# Tuning an antibody Fv against a UPF0102 protein

The target is UPF0102 protein HN659_05780, from Gammaproteobacteria: MTTQEAGRQAEARAENFLLKKGFSTVNRNYSWKTGEIDLIMEKKDLLVFVEVRLRQNSDYGSGADSVTYSKQTKIINTAKRYLQTSGHKWKSYRFDVVSIGKQIDWIPGAFTLD

The starting antibody Fv is: VH: DVQLQESGPSLVKPSQTLSLTCSVTGDSVSRNFWSWIRKFPGNRLEYMGYVEKKGNAYYNPSLKSRISITRDTSKNQYYLDLNSVTTEDTATYYCANLRDGYWGQGTLVTVSA VL: DIVLTQSPATLSVTPGNSVSLSCRASQSIRASLHWYQQKSHESPRLLIKYADELVSGIPSRFRGRGRGTRFRLSINSVETEDFGMYFCQQDSDPHDTFGGGTKLEIK

Backbone model:
Amino acid sequence: MTTQEAGRQAEARAENFLLKKGFSTVNRNYSWKTGEIDLIMEKKDLLVFVEVRLRQNSDYGSGADSVTYSKQTKIINTAKRYLQTSGHKWKSYRFDVVSIGKQIDWIPGAFTLD
Amino acid sequence: DVQLQESGPSLVKPSQTLSLTCSVTGDSVSRNFWSWIRKFPGNRLEYMGYVEKKGNAYYNPSLKSRISITRDTSKNQYYLDLNSVTTEDTATYYCANLRDGYWGQGTLVTVSA
Amino acid sequence: DIVLTQSPATLSVTPGNSVSLSCRASQSIRASLHWYQQKSHESPRLLIKYADELVSGIPSRFRGRGRGTRFRLSINSVETEDFGMYFCQQDSDPHDTFGGGTKLEIK
Repeated sequence: MTTQEAGRQAEARAENFLLKKGFSTVNRNYSWKTGEIDLIMEKKDLLVFVEVRLRQNSDYGSGADSVTYSKQTKIINTAKRYLQTSGHKWKSYRFDVVSIGKQIDWIPGAFTLD
Repeated sequence: DVQLQESGPSLVKPSQTLSLTCSVTGDSVSRNFWSWIRKFPGNRLEYMGYVEKKGNAYYNPSLKSRISITRDTSKNQYYLDLNSVTTEDTATYYCANLRDGYWGQGTLVTVSA
Repeated sequence: DIVLTQSPATLSVTPGNSVSLSCRASQSIRASLHWYQQKSHESPRLLIKYADELVSGIPSRFRGRGRGTRFRLSINSVETEDFGMYFCQQDSDPHDTFGGGTKLEIK
């Protein structure tokens, strides 16, 4: 399995997981010059920007599946572009991390705009 | 191994259109973000704009009425057209992929009668 | 526009000594600050991405730090090949801007 195929499978697994949690998909692989957002999901008036991480063997069980400050910045800048072009249909937004490995670890609100 | 090469005239008369070409090797102009930047005498850098993956362009508002950035995916090239130039447009023009930090060598364009 | 203010304009240093260059943004850009070196008659060379990420192939004597509005580039034990211009660049919305530069010259 290629790295690209593994990444697409991880994103599909994360998407399906969130669908089962009652979210709906708004966009996939949204891209701007500052980066990409793997998944954009919604539930009622909440819009969620999702970073999907494929867990390495050595990263197994890390409680901090944390996104670096620089990666958060890339995601935030890209999300701002999305909001500017998509209208203001949602009352709130959130940034989540979904780590894919043997199990799925979902971190709602993993970081904030501020 | 990504390389960018600017080409075009080194001298343009006032009121004419400055047209430059960037030839890209090692990546596809259809898959990334491709920018034009210029460096004025005195070392001031100005971001001019880019063309993105779908072929849409985005421009610095200070240039919006005069600038056009386009691409030709079959030639793997992208282009700058700057209309109605004045002597204040004299600069070294760079094509660049700022996302990954690749720059061309730059081409000096002088605007004079 | 987001204004990037670099200081000092010129920095004179004897090789072997260390220096620190400053870049200030007119509003928060989080980590959207990148550092370039440009030597005479050369294209800009990317040194640091996103405030503190050293680019592959760049010597480890270069280090970036900062977030928000205040950023610094440090060069430990300056070497003769390090002399030239240094620019900061930001890529937050609405569009990219560059600082005015710091000239690093031999003392």

The site spans a strand-and-loop segment, S31 to E36, and a helical face that includes Y69, S70, Q72, T73, K74, I76, N77 and R81. At the outset, VH and CDR-L3 meet the first part, while CDR-L1 and CDR-L2 meet the second. Antibody residues carry a VH or VL label and are numbered sequentially along each chain; unlabelled residues belong to the target.

All structures and binding effects here are calculated, and only experiments could confirm them. Each mutant is compared with the parent sequence, meaning the best design up to that point.

1. VH R99K, in CDR-H3, leaves predicted affinity about the same. The arginine only grazes S31, W32, K33, G35 and E36, and the lysine grazes K33 alone. The charge is kept and no firm contact is lost, which may explain the tie. The parent sequence stays.

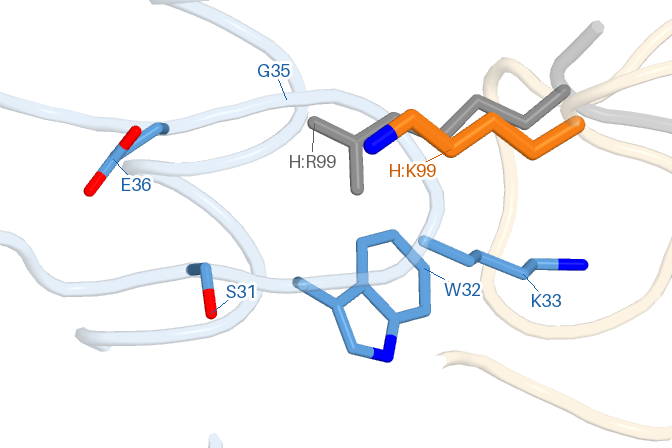
VH R99K near target S31, W32, K33, G35 and E36, with the old side chain in gray, the new one in orange and target residues in blue. Throughout, dashed lines are the polar contacts of just the one model drawn; the text counts only contacts that most of the models share.

2. VH Y58S + VL D96Y is inferior by the score and is dropped. In CDR-H2, VH 58 loses a faint touch on R81. In CDR-L3, VL 96 trades a salt bridge with K33 for packing against it. VH Y47 gains a hydrogen bond to K33 and VL A31 packs against S70, but these apparently do not compensate. Losing the charge pair is a plausible cause, though the two substitutions cannot be separated.

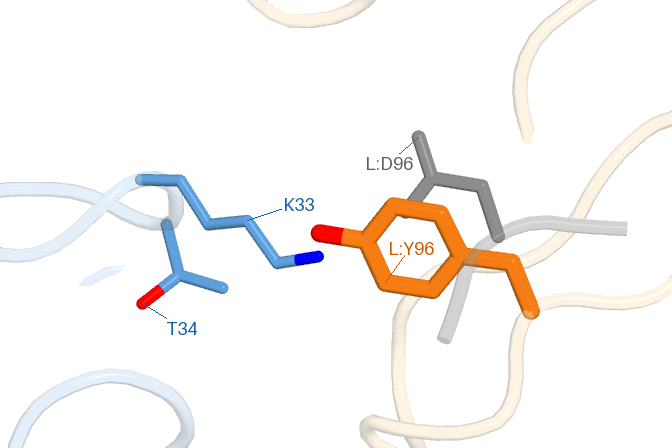
VL D96Y beside target K33 and T34.

3. With VH K53H + VL R30I, predicted affinity is far lower, and the model finds no reliable binding arrangement. In the parent sequence, which is kept, VH K53 of CDR-H2 hydrogen-bonds to S31. VL R30 of CDR-L1 lies against Y69, T73 and I76 and hydrogen-bonds to Q72 and the L113 backbone. Both replacements are shorter and less flexible, so either might fit poorly.

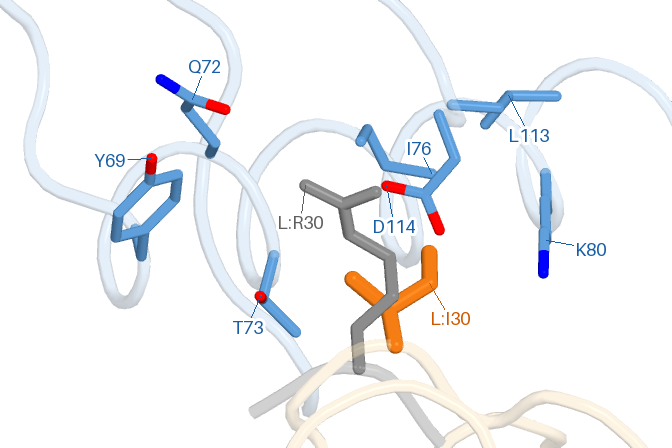
VL R30I with target Y69, Q72, T73, I76 and L113.

4. VL R30M + VL D93N is superior by the score and becomes the parent sequence. Methionine keeps the packing against Y69, T73 and I76 while giving up both of arginine's hydrogen bonds, suggesting that this patch mainly suits a nonpolar chain. In CDR-L3, VL 93 loses its charge and shifts its light contacts from W32 and K80 to W32 and K33. Either substitution could supply the gain.

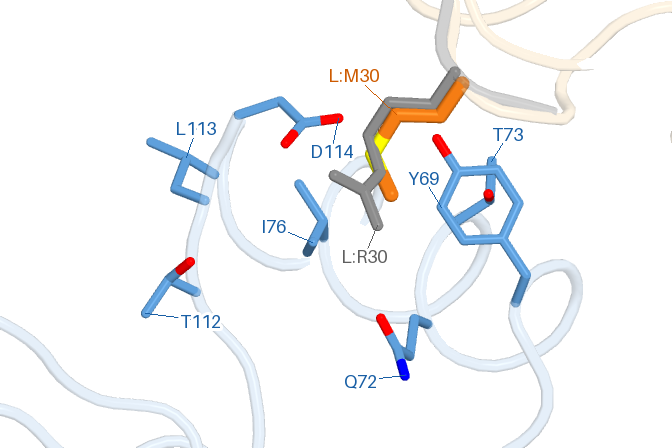
VL R30M among target Y69, Q72, T73, I76 and L113.

5. VH F33Y + VL M30R lowers predicted affinity and is set aside. In CDR-H1, tyrosine rests against W32 and K33 just as phenylalanine does. The restored arginine keeps the helix packing and hydrogen-bonds to Q72, T73 and the L113 backbone, while VL P94 loses its packing with W32. More hydrogen bonds need not make a better design, perhaps because partly burying a charge has a cost, although the tyrosine may also contribute.

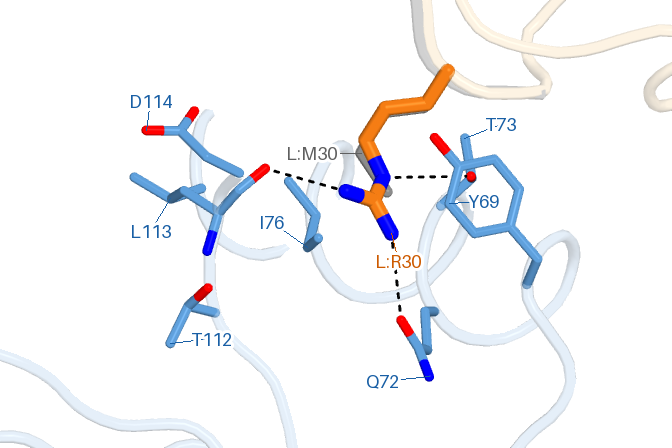
VL M30R with target Y69, Q72, T73, I76 and L113.

6. VL S28G + VL S32L, both in CDR-L1, is far inferior by the score and is discarded. No convincing complex emerges. VL S28 has no stable target contact in the parent sequence, whereas VL S32 hydrogen-bonds to N77. A leucine side chain cannot make that bond and may crowd the helix, while glycine could loosen the loop.

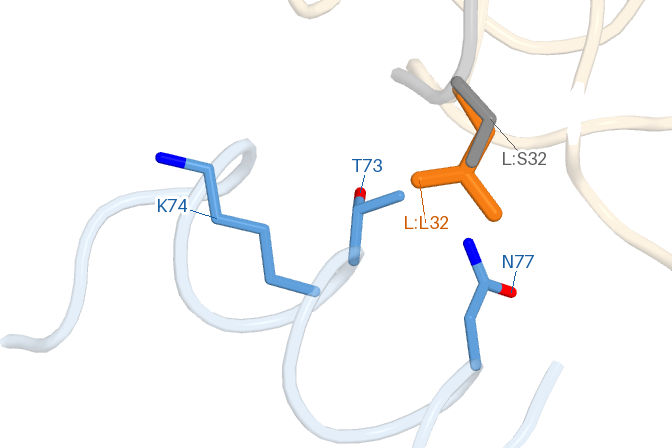
VL S32L, overlaid on the parent sequence's pose, near target T73, K74 and N77.

7. VH R99K + VL N93T scores about level, so the parent sequence stands. In this parent, VH R99 packs against K33 and forms a salt bridge with E36, while lysine holds no lasting contact. VL 93 goes from brushing W32 and K33 to a backbone hydrogen bond with K33. The effects may offset each other, or both may be small.

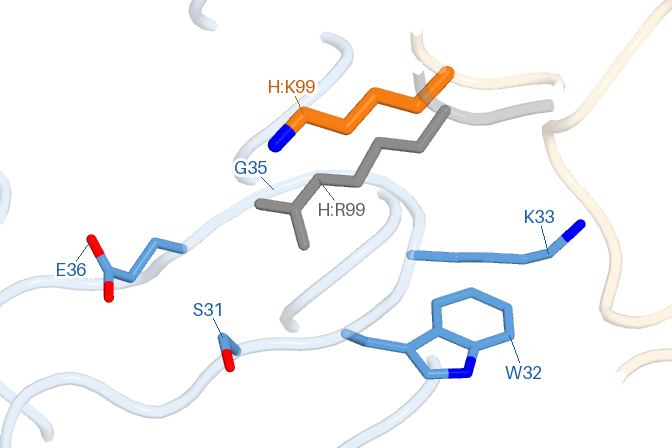
VH R99K beside target W32, K33 and E36.

8. VH E52D + VL P94A gives higher predicted affinity, and both substitutions are carried forward. Neither acid at VH 52, in CDR-H2, holds a contact with the target. In CDR-L3, alanine keeps proline's packing against W32 and adds a backbone hydrogen bond to K33, and VL N93 gains one too. Replacing proline frees a backbone NH and relaxes the loop, an appealing explanation, but VL P94A is not tested alone.

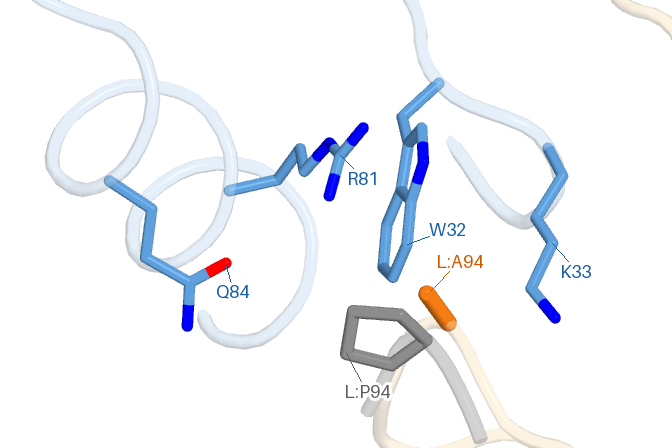
VL P94A near target W32, K33, R81 and Q84.

9. For VL A31D + VL Y50W, predicted affinity is much lower, with no trustworthy pose, and the pair is rejected. VL A31 of CDR-L1 normally sits against Y69 and T73, its backbone hydrogen-bonded to T73. VL Y50 of CDR-L2 covers S70 and K74. Aspartate may force a charge into a snug space, and tryptophan may be too broad for its spot on the helix.

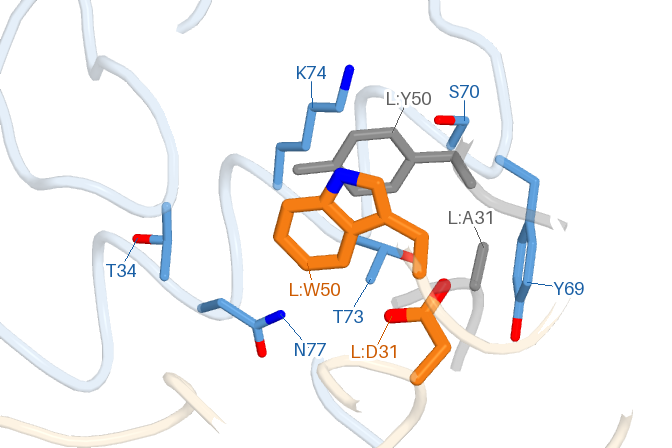
VL A31D and VL Y50W with target Y69, S70, T73 and K74.

10. VH R99L is far inferior by the score and is not kept. Leucine packs against K33 but cannot form arginine's salt bridge with E36. VH D52 gains packing with W32, yet VL A94 loses it, and both CDR-L3 backbone bonds to K33 disappear. Since lysine is tolerated here without a steady bridge, a positive or at least polar side chain seems to matter more than that particular contact.

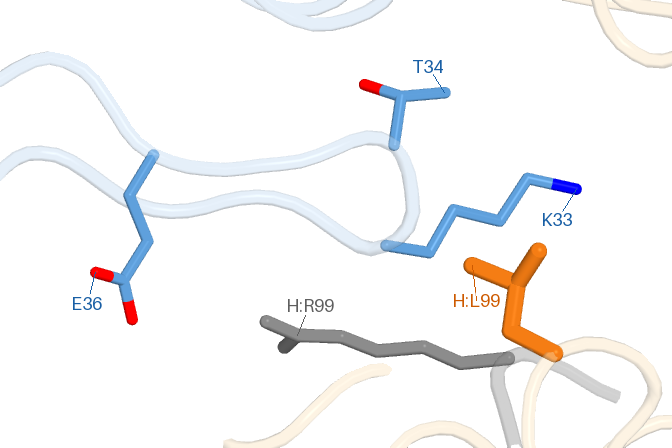
VH R99L near target K33, T34 and E36.

11. VL M30L makes no real difference to predicted affinity, and methionine stays. Leucine covers the same three residues, Y69, T73 and I76. This single substitution suggests that the patch accepts more than one aliphatic shape and has no special need for sulfur.

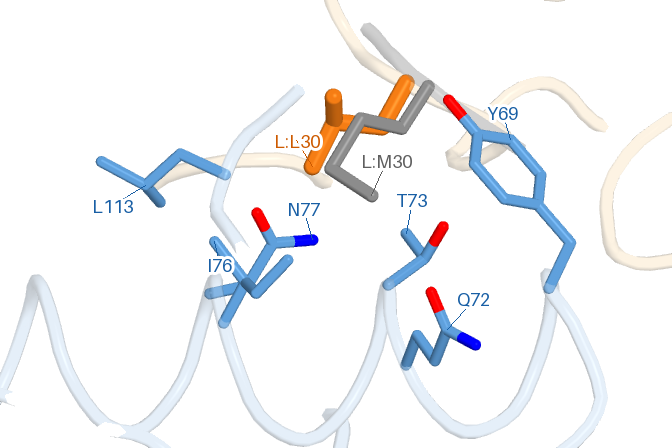
VL M30L against target Y69, T73 and I76.

12. VH K53M + VL A31L has far lower predicted affinity and is abandoned; the model cannot place it with confidence. Methionine lacks the amine through which VH K53 bonds to S31, and leucine adds bulk where VL A31 lies close to Y69 and T73. Each position has now appeared in two severe losses, but always with a second substitution, so the blame remains uncertain.

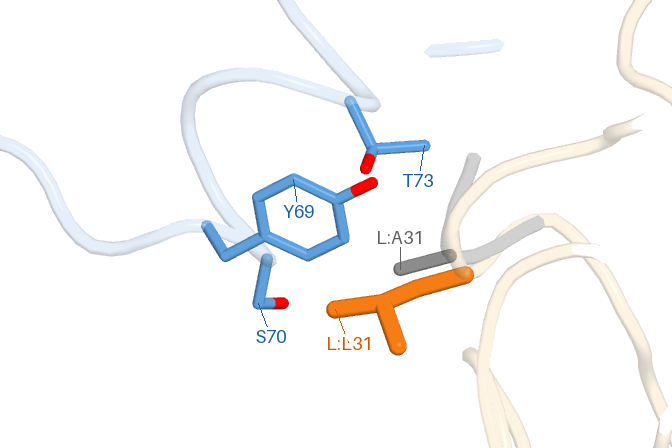
VL A31L beside target Y69, S70 and T73.

13. VL D91N + VL N93I, both in CDR-L3, is inferior by the score, leaving the parent sequence in place. VL 91 goes from grazing T34 to grazing K33, T34 and N77. VL 93 loses its backbone bond to K33, VL A94 loses its hold on W32 and K33, and VL Y50 slips off S70. VH Y50 gains packing with W32, and VH Y58 packs against and hydrogen-bonds to R81. The pattern suggests a shifted fit that weakens the CDR-L3 grip.

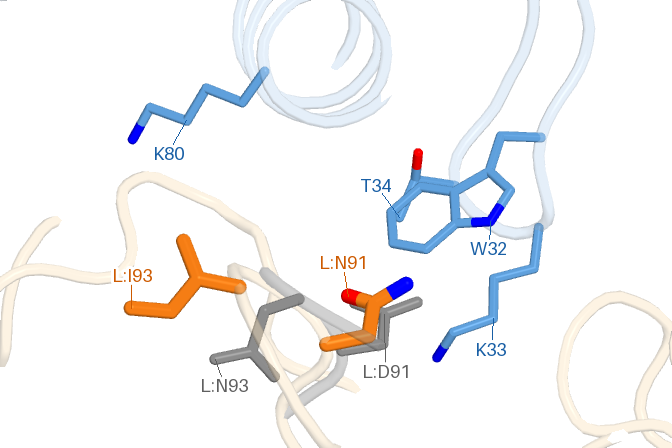
VL D91N and VL N93I with target W32, K33, T34 and K80.

14. VL I29L + VL D91E yields much lower predicted affinity and is dropped. In CDR-L1, either side chain at VL 29 only skims T73. The longer acid at VL 91 lightly reaches K33 and N77 as well as T34, and VL N93 and VL A94 lose their backbone bonds to K33. These conservative substitutions may disturb loop shape, though the contacts hardly explain so large a loss.

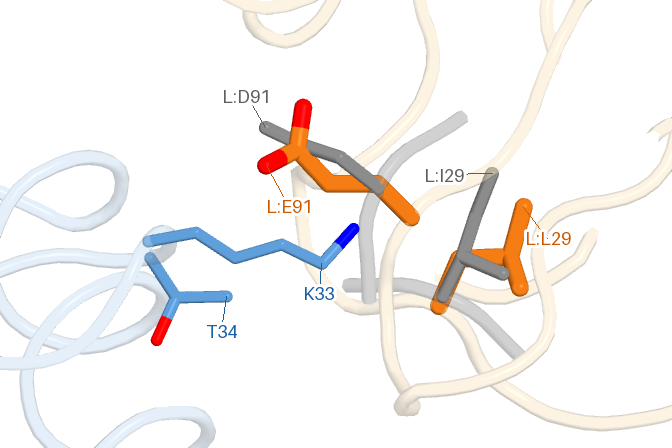
VL D91E and VL I29L, with target K33 and T34.

15. VH Y58E is superior by the score and becomes the parent sequence. The tyrosine has no stable target contact, whereas glutamate forms a salt bridge with R81. With only one substitution, the gain belongs to this position, most likely through the new charge pair. It comes despite the loss of the VL A94 backbone bond to K33, so that bond appears dispensable.

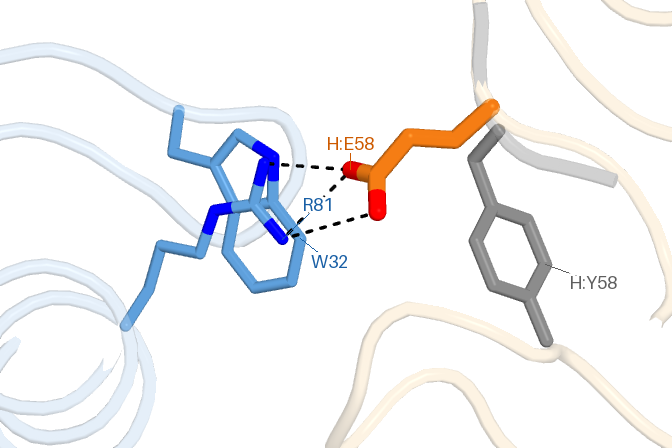
VH Y58E near target W32 and R81.

16. VH R31K + VH F33Y, both in CDR-H1, is about equal by the score and is not adopted. Neither basic residue at VH 31 engages the target steadily, and both rings at VH 33 lie against W32 and K33. The added hydroxyl seems harmless, which points toward VL M30R as the likelier problem in mutant 5.

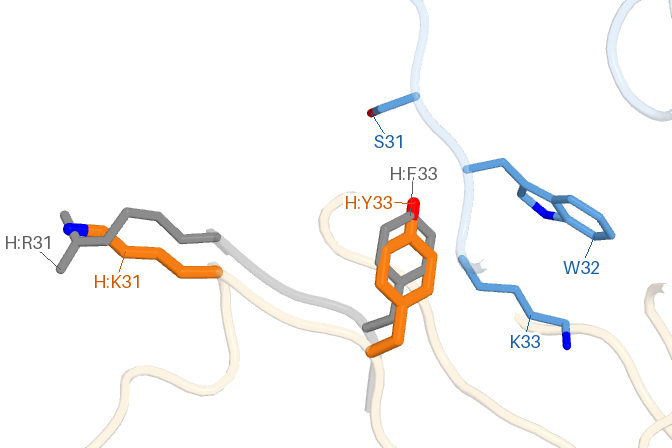
VH F33Y and VH R31K, with target S31, W32 and K33.

17. With VH E58I + VL D96Y, predicted affinity is far lower and no dependable pose remains, so the parent sequence is retained. The substitutions remove the acids that pair with R81 and K33, respectively. Losing both salt bridges probably explains the result, though their separate shares are unknown.

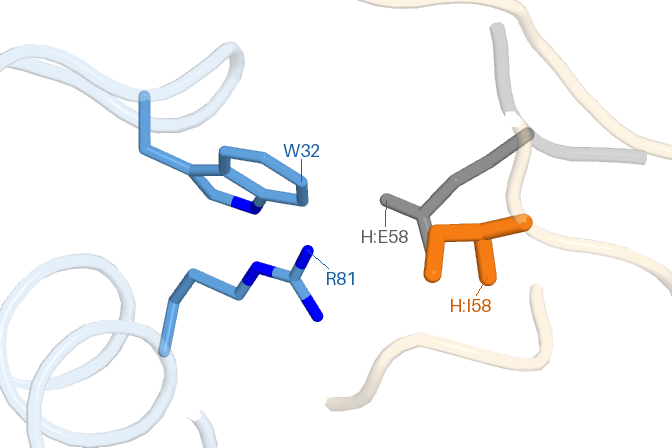
VH E58I beside target W32 and R81.

18. VH F33Y + VH R99K leaves predicted affinity essentially unchanged and is not carried forward. Tyrosine again preserves the packing with W32 and K33. Lysine gives up arginine's salt bridge with E36 and its hydrogen bond to the W32 backbone, with no lasting contact in return. The tie again suggests that retaining the charge is enough at VH 99.

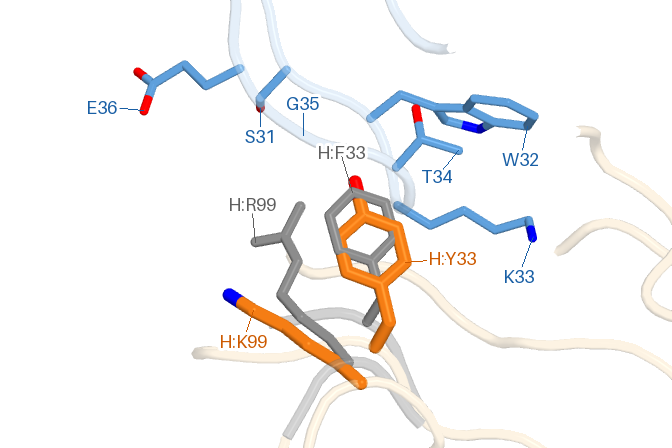
VH F33Y and VH R99K with target S31, W32, K33 and E36.

The best design overall is mutant 15, which carries VH E52D + VH Y58E + VL R30M + VL D93N + VL P94A. Its modelled interface is confident, and its predicted affinity is far higher than that of the starting Fv.

The final sequence is: VH: DVQLQESGPSLVKPSQTLSLTCSVTGDSVSRNFWSWIRKFPGNRLEYMGYVDKKGNAEYNPSLKSRISITRDTSKNQYYLDLNSVTTEDTATYYCANLRDGYWGQGTLVTVSA VL: DIVLTQSPATLSVTPGNSVSLSCRASQSIMASLHWYQQKSHESPRLLIKYADELVSGIPSRFRGRGRGTRFRLSINSVETEDFGMYFCQQDSNAHDTFGGGTKLEIK

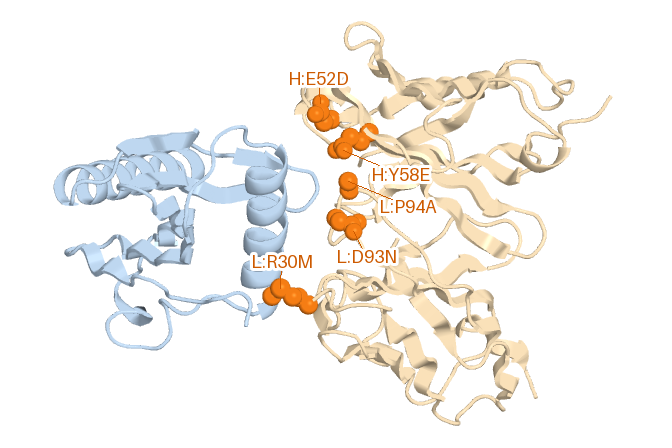
The final complex, with the target in pale blue, the Fv in pale orange and side chains that differ from the start as orange spheres.

Around the target's strands and loop, the predictions favor matched charges and aromatic packing. That means an acid at VL 96 for K33, glutamate at VH 58 for nearby helical R81, and arginine or lysine at VH 99 near E36. Phenylalanine or tyrosine at VH 33 covers W32 and K33, helped by VH Y50, while VH K53 bonds to S31. The favored CDR-L3 keeps VL D91 and approaches K33 with a small polar residue at VL 93 and alanine at VL 94.

On the helix, they favor methionine or leucine at VL 30 over Y69, T73 and I76, with small residues close by: VL A31 against T73 and VL S32 bonded to N77. VL Y50 covers S70 and K74, supported by VL E53 at S70 and framework VL R67 at Y69.

The clearest thing to avoid is leucine in place of the positive charge at VH 99. On the weaker evidence of paired substitutions, the predictions also disfavor removing the acids that face K33 and R81, replacing VH K53 or VL D91, returning arginine to VL 30, and adding bulk at VL 31, VL 32 or VL 50.